The target is phosphoglycolate phosphatase from Methanococcoides burtonii.

Target sequence: MVLKAIVIDIDGTITNPDRSLDLDVAKRFRELNVPVILSTGNPLCYVHAAAKLIGISGIVIAENGGVISTGFDSPSIIADGKEECEKAYELLSQYHDLVKLDDAYRKTEVVLNRDVAVEDLRSTLSENGIDIEIIDTGYAIHIKSTAMNKGTGLLKVAELMGLEPTDYLAIGDSCNDAEMMQVAGFGIAVANADSDAIKAARHITKASFGKGALEAIEYALSNGLL

Starting binder: GKKIEIREFLDNGPGKKPDKENAKKLFVINIDDPDEGKFELIVIEIDFDDDEDYEEEVIEKLREEIEELGLDEELYEEIKEEIIEYFNQ

Structure prediction before any mutation:
């Protein structure tokens, strides 16, 4: 089977440990004959700036599937759930010291410093009967609706592109990439990936971070997957 | 040809340090057979204990995974050989 597009995570996948963009993978994206779709927990403005600078598609998955863009100057599809996230945050802040990140730019999530263990936050939510998702990406903690994730984002992107989710190569490193890998035609985890991403993948690279993302692309090309 | 590669990962999730009493190890088997169009990643979870030899546990769980995935006995034997070699290094 020949895949028709790439959907790929940013932080921890095309970035290096200092969070800078890996220039070799960015250059490689511009050489490919298939579209490259960025998928991230970051706000739309961030991912659109990255996509423009790299020179790739303005169709993107932002806020872990909460915001879907159809192009740089096109309307966005914005999910419900921000109010639920704010209520969860207010409850959690009664028990924990929490610091919001980039809140002015978040349309669907509440995002926090990684100051409190996710399990402690989940325990507090469970004890209070709150059904909301908590994700630690290794860079931030996200409070988000259970209704969407990067997988549901990929389903929507595929519909908009006239493709099937199984037409995509998915590349990522963390638990919030697992659903995207599961619905994609082929999922690859970079070597720095967590266990949830590894379990969802069909291949794991030897290299980490940007070198791992480049290896994943070359692996797919050399094996006739792209 | 077919390539079989074995790697171990500690299951500590993003931003968490494993509790040694509850730590798990992922024994990951990467199988690439482009001539047959077969690409598999077999993930075996092992309860981690620094003093424990878990070769037999991995082989037992491999059999279960092969049966669950519907993979053949020949592949099982090939992977088993690789596991034995891995532990003898």
């Amino acid at each position: 089977m020949v895949l028709k597009a790439i959907v790929i995570d940013i932080d921890g996948t095309i970035t290096n440990p200092d969070r800078s963009l890996d220039l070799d993978v960015a250059k490689r994206f511009r050489e490919l004959n298939v579209p490259v779709i960025l998928s991230t927990g970051n706000p739309l403005c961030y991912v659109h700036a990255a996509a423009k600078l790299i020179g790739i598609s303005g169709i993107v998955i932002a806020e872990n599937g909460g915001v879907i863009s159809t192009g740089f100057d096109s309307p966005s599809i914005i999910a419900d759930g921000k109010e639920e996230c704010e209520k969860a945050y207010e409850l959690l802040s009664q028990y924990h010291d929490l610091v919001k990140l980039d809140d002015a730019y978040r349309k669907t999530e509440v995002v926090l410093n990684r100051d409190v263990a996710v399990e402690d936050l989940r325990s507090t939510l469970s004890e209070n009967g709150i059904d909301i998702e908590i994700i630690d990406t290794g860079y931030a903690i996200h409070i988000k609706s259970t209704a969407m994730n990067k997988g549901t984002g990929l389903l929507k992107v595929a519909e908009l592109m006239g493709l099937e989710p199984t037409d995509y190569l998915a590349i990522g490193d963390s638990c919030n990439d697992a659903e995207m890998m599961q619905v994609a035609g082929f999922g690859i985890a970079v070597a720095n990936a967590d266990s949830d991403a590894i379990k969802a993948a069909r291949h794991i690279t030897k290299a980490s971070f940007g070198k791992g993302a480049l290896e994943a692309i070359e692996y797919a090309l050399s094996n006739g997957l792209l | 040809g077919k390539k079989i590669e074995i790697r171990e990962f500690l299951d500590n999730g993003p931003g968490k340090k494993p509790d040694k009493e509850n730590a798990k190890k992922l024994f990951v088997i990467n199988i690439d057979d482009p001539d047959e169009g077969k690409f598999e990643l077999i993930v075996i979870e092992i309860d981690f204990d620094d003093d424990e030899d878990y070769e037999e546990e991995v082989i037992e769980k491999l059999r279960e995974e092969i049966e669950e995935l519907g993979l053949d006995e020949e592949l099982y034997e090939e992977i088993k050989e690789e596991i034995i070699e891995y532990f003898n290094q």

All structures and binding effects here are computed predictions, not measurements.

The first candidate carries G15E, at a binder loop glycine that only grazes target Arg114 and Asp136. Predicted binding is essentially unchanged, so the starting binder remains the working design. Glu15 forms a salt bridge with target Arg122 and rests against Val118 and Asp136, but it also approaches Glu119, whose like charge may cancel the gain.

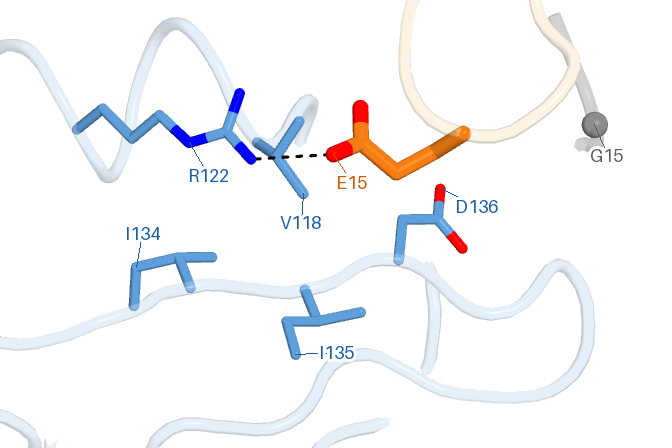
G15E near target Val118, Arg122 and Asp136, with the old binder overlaid on the new pose (old residue gray, new orange, target blue). Only one of the repeated predictions is pictured each time, with dashes for its possible hydrogen bonds; the description keeps to bonds found in a majority of the models.

E40M replaces a glutamate in the binder's third strand that makes marginal contact with target Arg202. Predicted binding is improved, and Met40 joins the working design. The methionine is equally peripheral, and binder Leu41 loses its contact with target Ile198, so the contacts do not explain the gain.

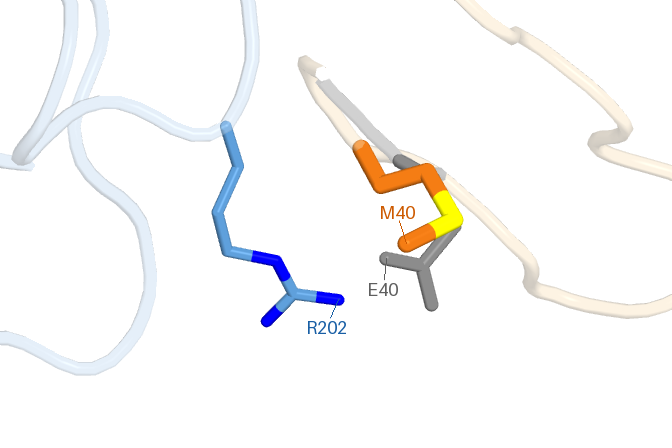
E40M beside target Arg202.

Next door, L41W changes a leucine that lies against target Ala201, Arg202, His203 and Ile204. Predicted binding is greatly reduced, and Leu41 stays. The binder can no longer be placed reliably on the target, possibly because the indole ring is too bulky for the space that leucine fills.

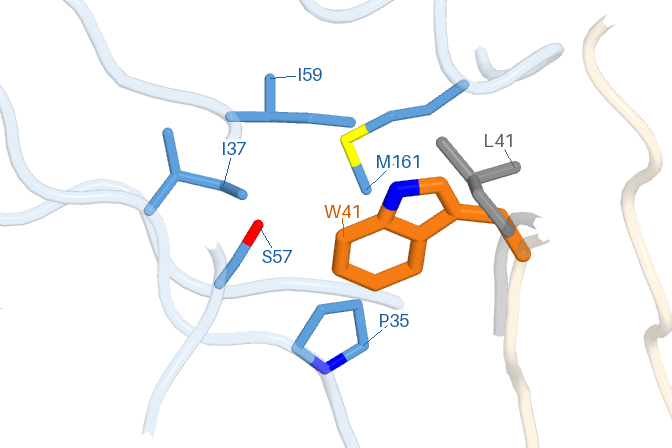
L41W with the old binder overlaid on the new pose, showing target Pro35, Ile37, Ser57, Ile59 and Met161.

On the same strand, F39T replaces a phenylalanine that contacts target Phe186, Tyr219, Asn223 and Leu225 while its backbone hydrogen-bonds to Arg202. The result is sharply reduced predicted binding, and the mutation is dropped. No dependable pose emerges. A small polar side chain probably cannot cover this largely hydrophobic patch as the ring does.

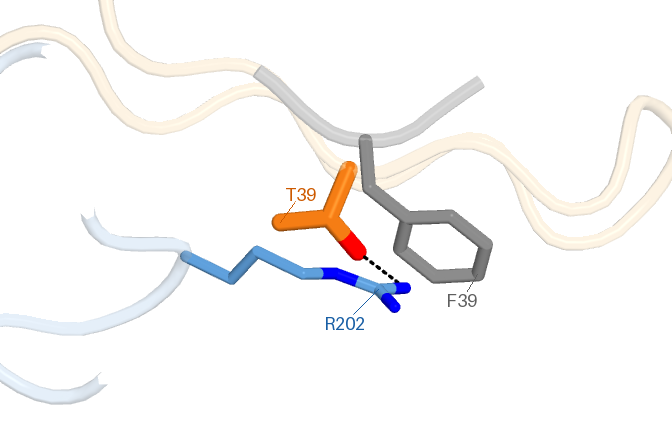
F39T and target Arg202, with the old binder overlaid on the new pose.

L41K puts a charge in place of the leucine that covers target Ala201 through Ile204. Predicted binding is reduced, so leucine is kept. Lys41 hydrogen-bonds to the target backbone at Ile198, Lys199 and Ala201, but the pose shifts, and binder Glu5, Val28 and Asn30 lose their respective contacts with target Lys206, Ile198 and His203. Taken with the tryptophan result, this suggests a site suited to a medium-sized nonpolar side chain.

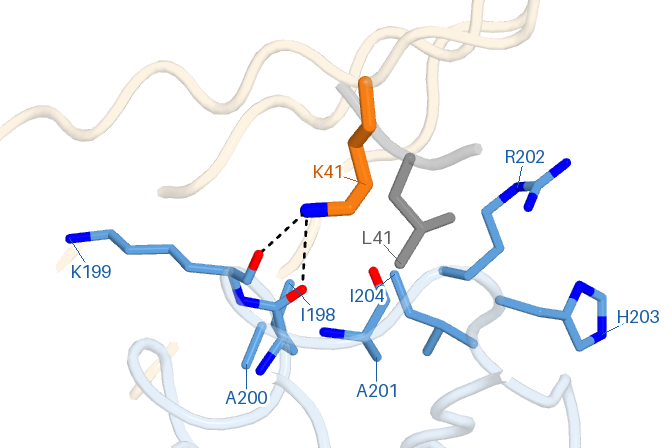
L41K beside target Ile198 through Ile204.

In the binder's second strand, N30S shortens an asparagine that hydrogen-bonds to target His203. This leaves predicted binding about the same, and Asn30 remains. Serine gives up the bond and only brushes target Ile204, which suggests that the bond is dispensable.

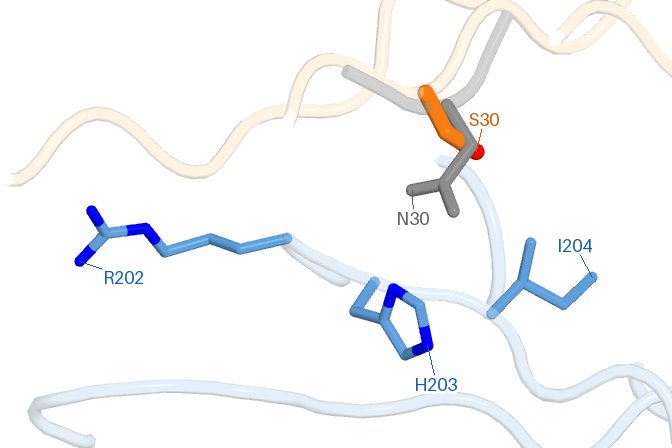
N30S beside target Arg202, His203 and Ile204.

The next candidate combines R7N, L41M and V43Q. Binder Arg7, in the first strand, hydrogen-bonds to the backbone of target Thr205, Leu41 covers target Ala201 through Ile204, and Val43 leans on target Lys199. Together the mutations greatly reduce predicted binding, and none is kept. There is no reliable pose to interpret. Losing arginine's reach while altering two nonpolar side chains may loosen the sheet's fit, but no single mutation can be blamed.

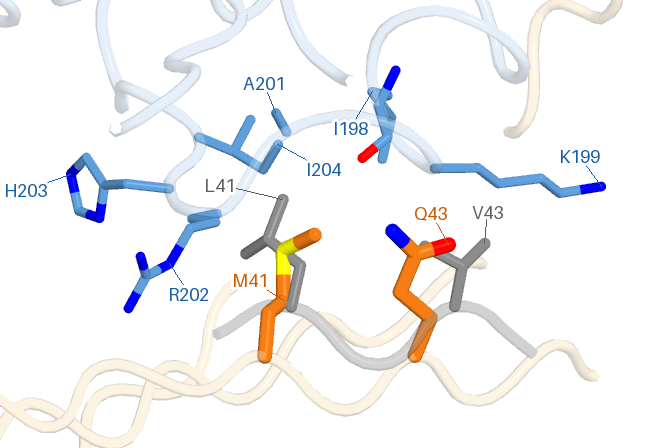
L41M and V43Q near target Ile198, Lys199 and Ala201 through Ile204.

E5D, N30Q and P34S also come together. In the binder, first-strand Glu5 forms a salt bridge with target Lys206, Asn30 bonds to target His203, and loop residue Pro34 skims target Asn223. Predicted binding is effectively unchanged, and the working design stands. The shorter Asp5 loses the bridge, while Ser34 stays peripheral. Gln30 keeps the His203 bond, presses against that residue and adds a hydrogen bond to the backbone of target Ile204. Gains and losses may offset each other, or each may matter little.

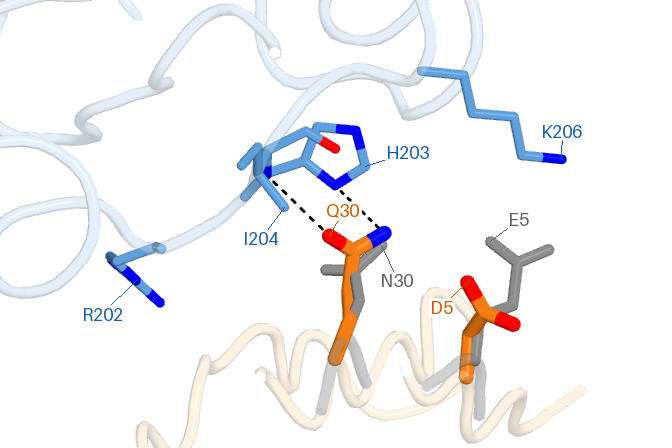
N30Q and E5D with target Arg202, His203, Ile204 and Lys206.

G15E returns, now alongside Met40, replacing the glycine that lightly touches target Arg114 and Asp136. Again predicted binding is about unchanged, and glycine is retained. Glu15 contacts target Val118 and pairs with Arg122 while sitting close to Glu119, consistent with the same balance of attraction and repulsion.

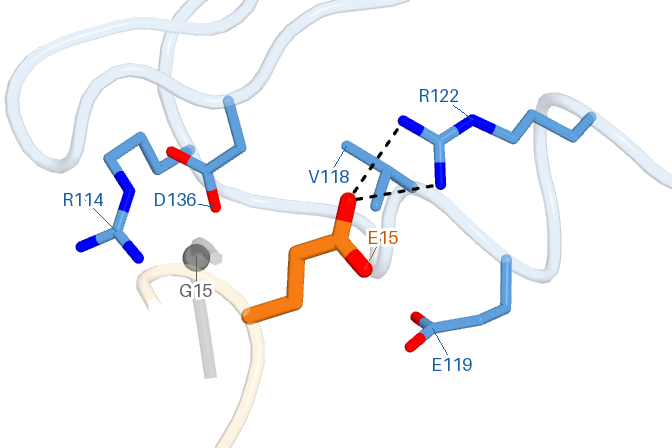
G15E among target Arg114, Val118, Glu119, Arg122 and Asp136.

G15Q swaps that glycine, with its faint contacts to target Arg114 and Asp136, for a neutral amide. There is no clear change in predicted binding, so the mutation is not adopted. Gln15 hydrogen-bonds to target Tyr139 and Asp173, and neighboring loop residues gain contacts, while binder Glu45 loses its packing against target Lys199. The new polar bonds may do little more than repay the cost of displacing water.

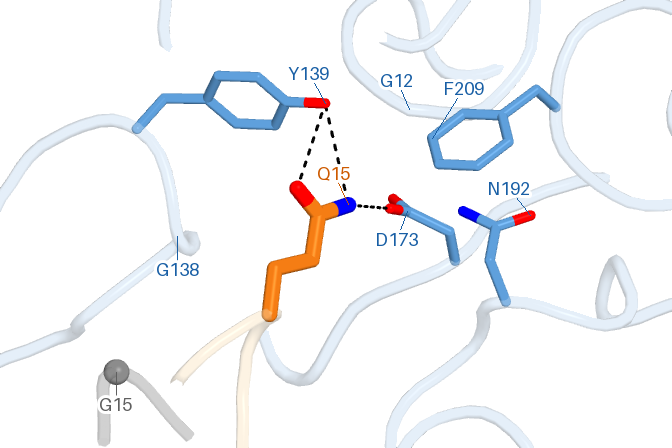
G15Q near target Tyr139 and Asp173, with the old binder overlaid on the new pose.

N30H introduces a ring where the binder's asparagine hydrogen-bonds to target His203. Predicted binding is reduced, and Asn30 is kept. His30 preserves the bond and adds packing against His203, so the contacts offer no clear cause. Since serine is tolerated, as is glutamine in combination, the rigid ring may simply fit less comfortably.

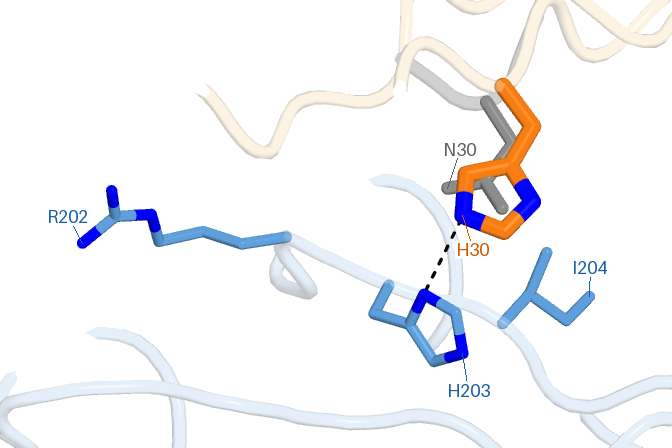
N30H beside target Arg202, His203 and Ile204.

N12L, I46F and E65K alter a binder loop, the third strand and the first helix, respectively, at residues with no persistent target contact. Predicted binding is improved, and all three enter the working design. The new side chains make no lasting contact either. An effect on the binder's own fold or loop shape is plausible, but their contributions cannot be separated.

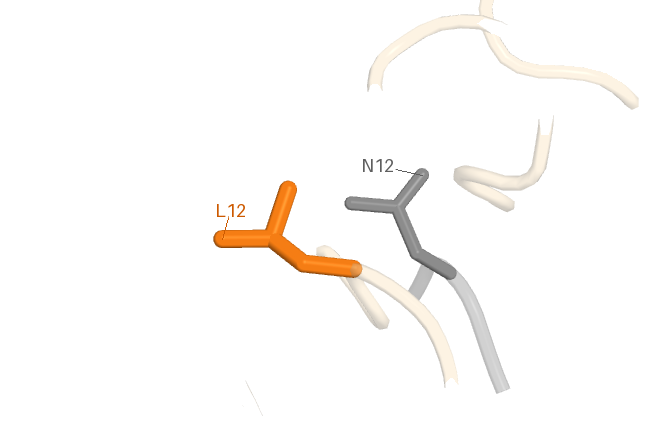
N12L, with no target residue close enough to draw.

G15Q is tried on this new background, where the Gly15 backbone hydrogen-bonds to target Arg114. This time it improves predicted binding and is carried forward. Gln15 hydrogen-bonds to target Asp136, and its amide can donate to that carboxylate without bringing glutamate's charge near target Glu119. Because the same mutation made no clear difference earlier, the benefit probably depends on how the three preceding mutations position the loop.

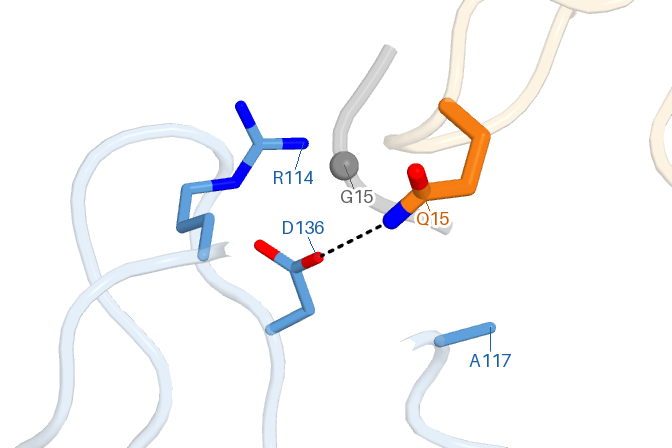
G15Q near target Arg114, Ala117 and Asp136, with the old binder overlaid on the new pose.

F39P replaces the binder phenylalanine that sits against target Phe186, Tyr219, Asn223 and Leu225 and bonds through its backbone to Arg202. Predicted binding is severely reduced, and Phe39 stays. No trustworthy placement of the binder is found. As with threonine, losing the ring is the likely cause, and proline also lacks a backbone NH and tends to distort strands.

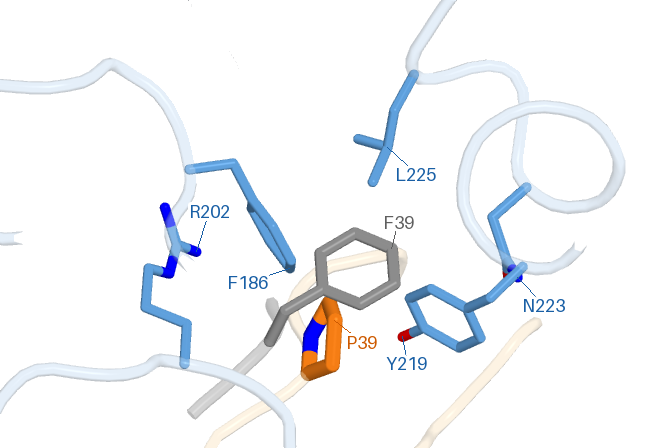
F39P with target Phe186, Arg202, Tyr219, Asn223 and Leu225.

The best design overall carries N12L, G15Q, E40M, I46F and E65K. Its predicted binding is greatly improved over the start, and its interface is modelled with moderate confidence.

Final sequence: GKKIEIREFLDLGPQKKPDKENAKKLFVINIDDPDEGKFMLIVIEFDFDDDEDYEEEVIEKLREKIEELGLDEELYEEIKEEIIEYFNQ

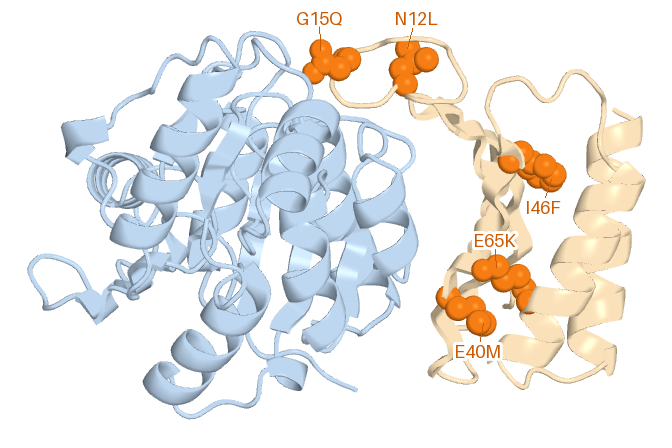
The final complex, with the target pale blue, the binder pale orange and side chains that differ from the start as orange spheres.

The predictions favor a binder that lays a sheet along target Ser195 through Lys206, with an aromatic ring at position 39 for the patch around target Phe186 and a medium-sized nonpolar side chain, here leucine, at 41. Binder Phe9 and Leu26 cover target Ile198, while Asp11, Asp32 and Glu45 make polar contacts with target Ser195, Tyr219 and Lys199, respectively, though none of these is tested by mutation. Binder Glu5, Arg7 and Val43 also sit in the interface but are varied only in combinations.

At the edges, the predictions favor Met40 and the group of Leu12, Phe46 and Lys65, for reasons the contacts do not reveal, and on that background a neutral hydrogen-bond donor at 15 facing target Asp136. Binder position 30 tolerates small or flexible polar side chains, and glutamate at 15 brings no clear gain. The predictions argue against threonine or proline at 39, tryptophan or lysine at 41, histidine at 30, and the combination of R7N, L41M and V43Q.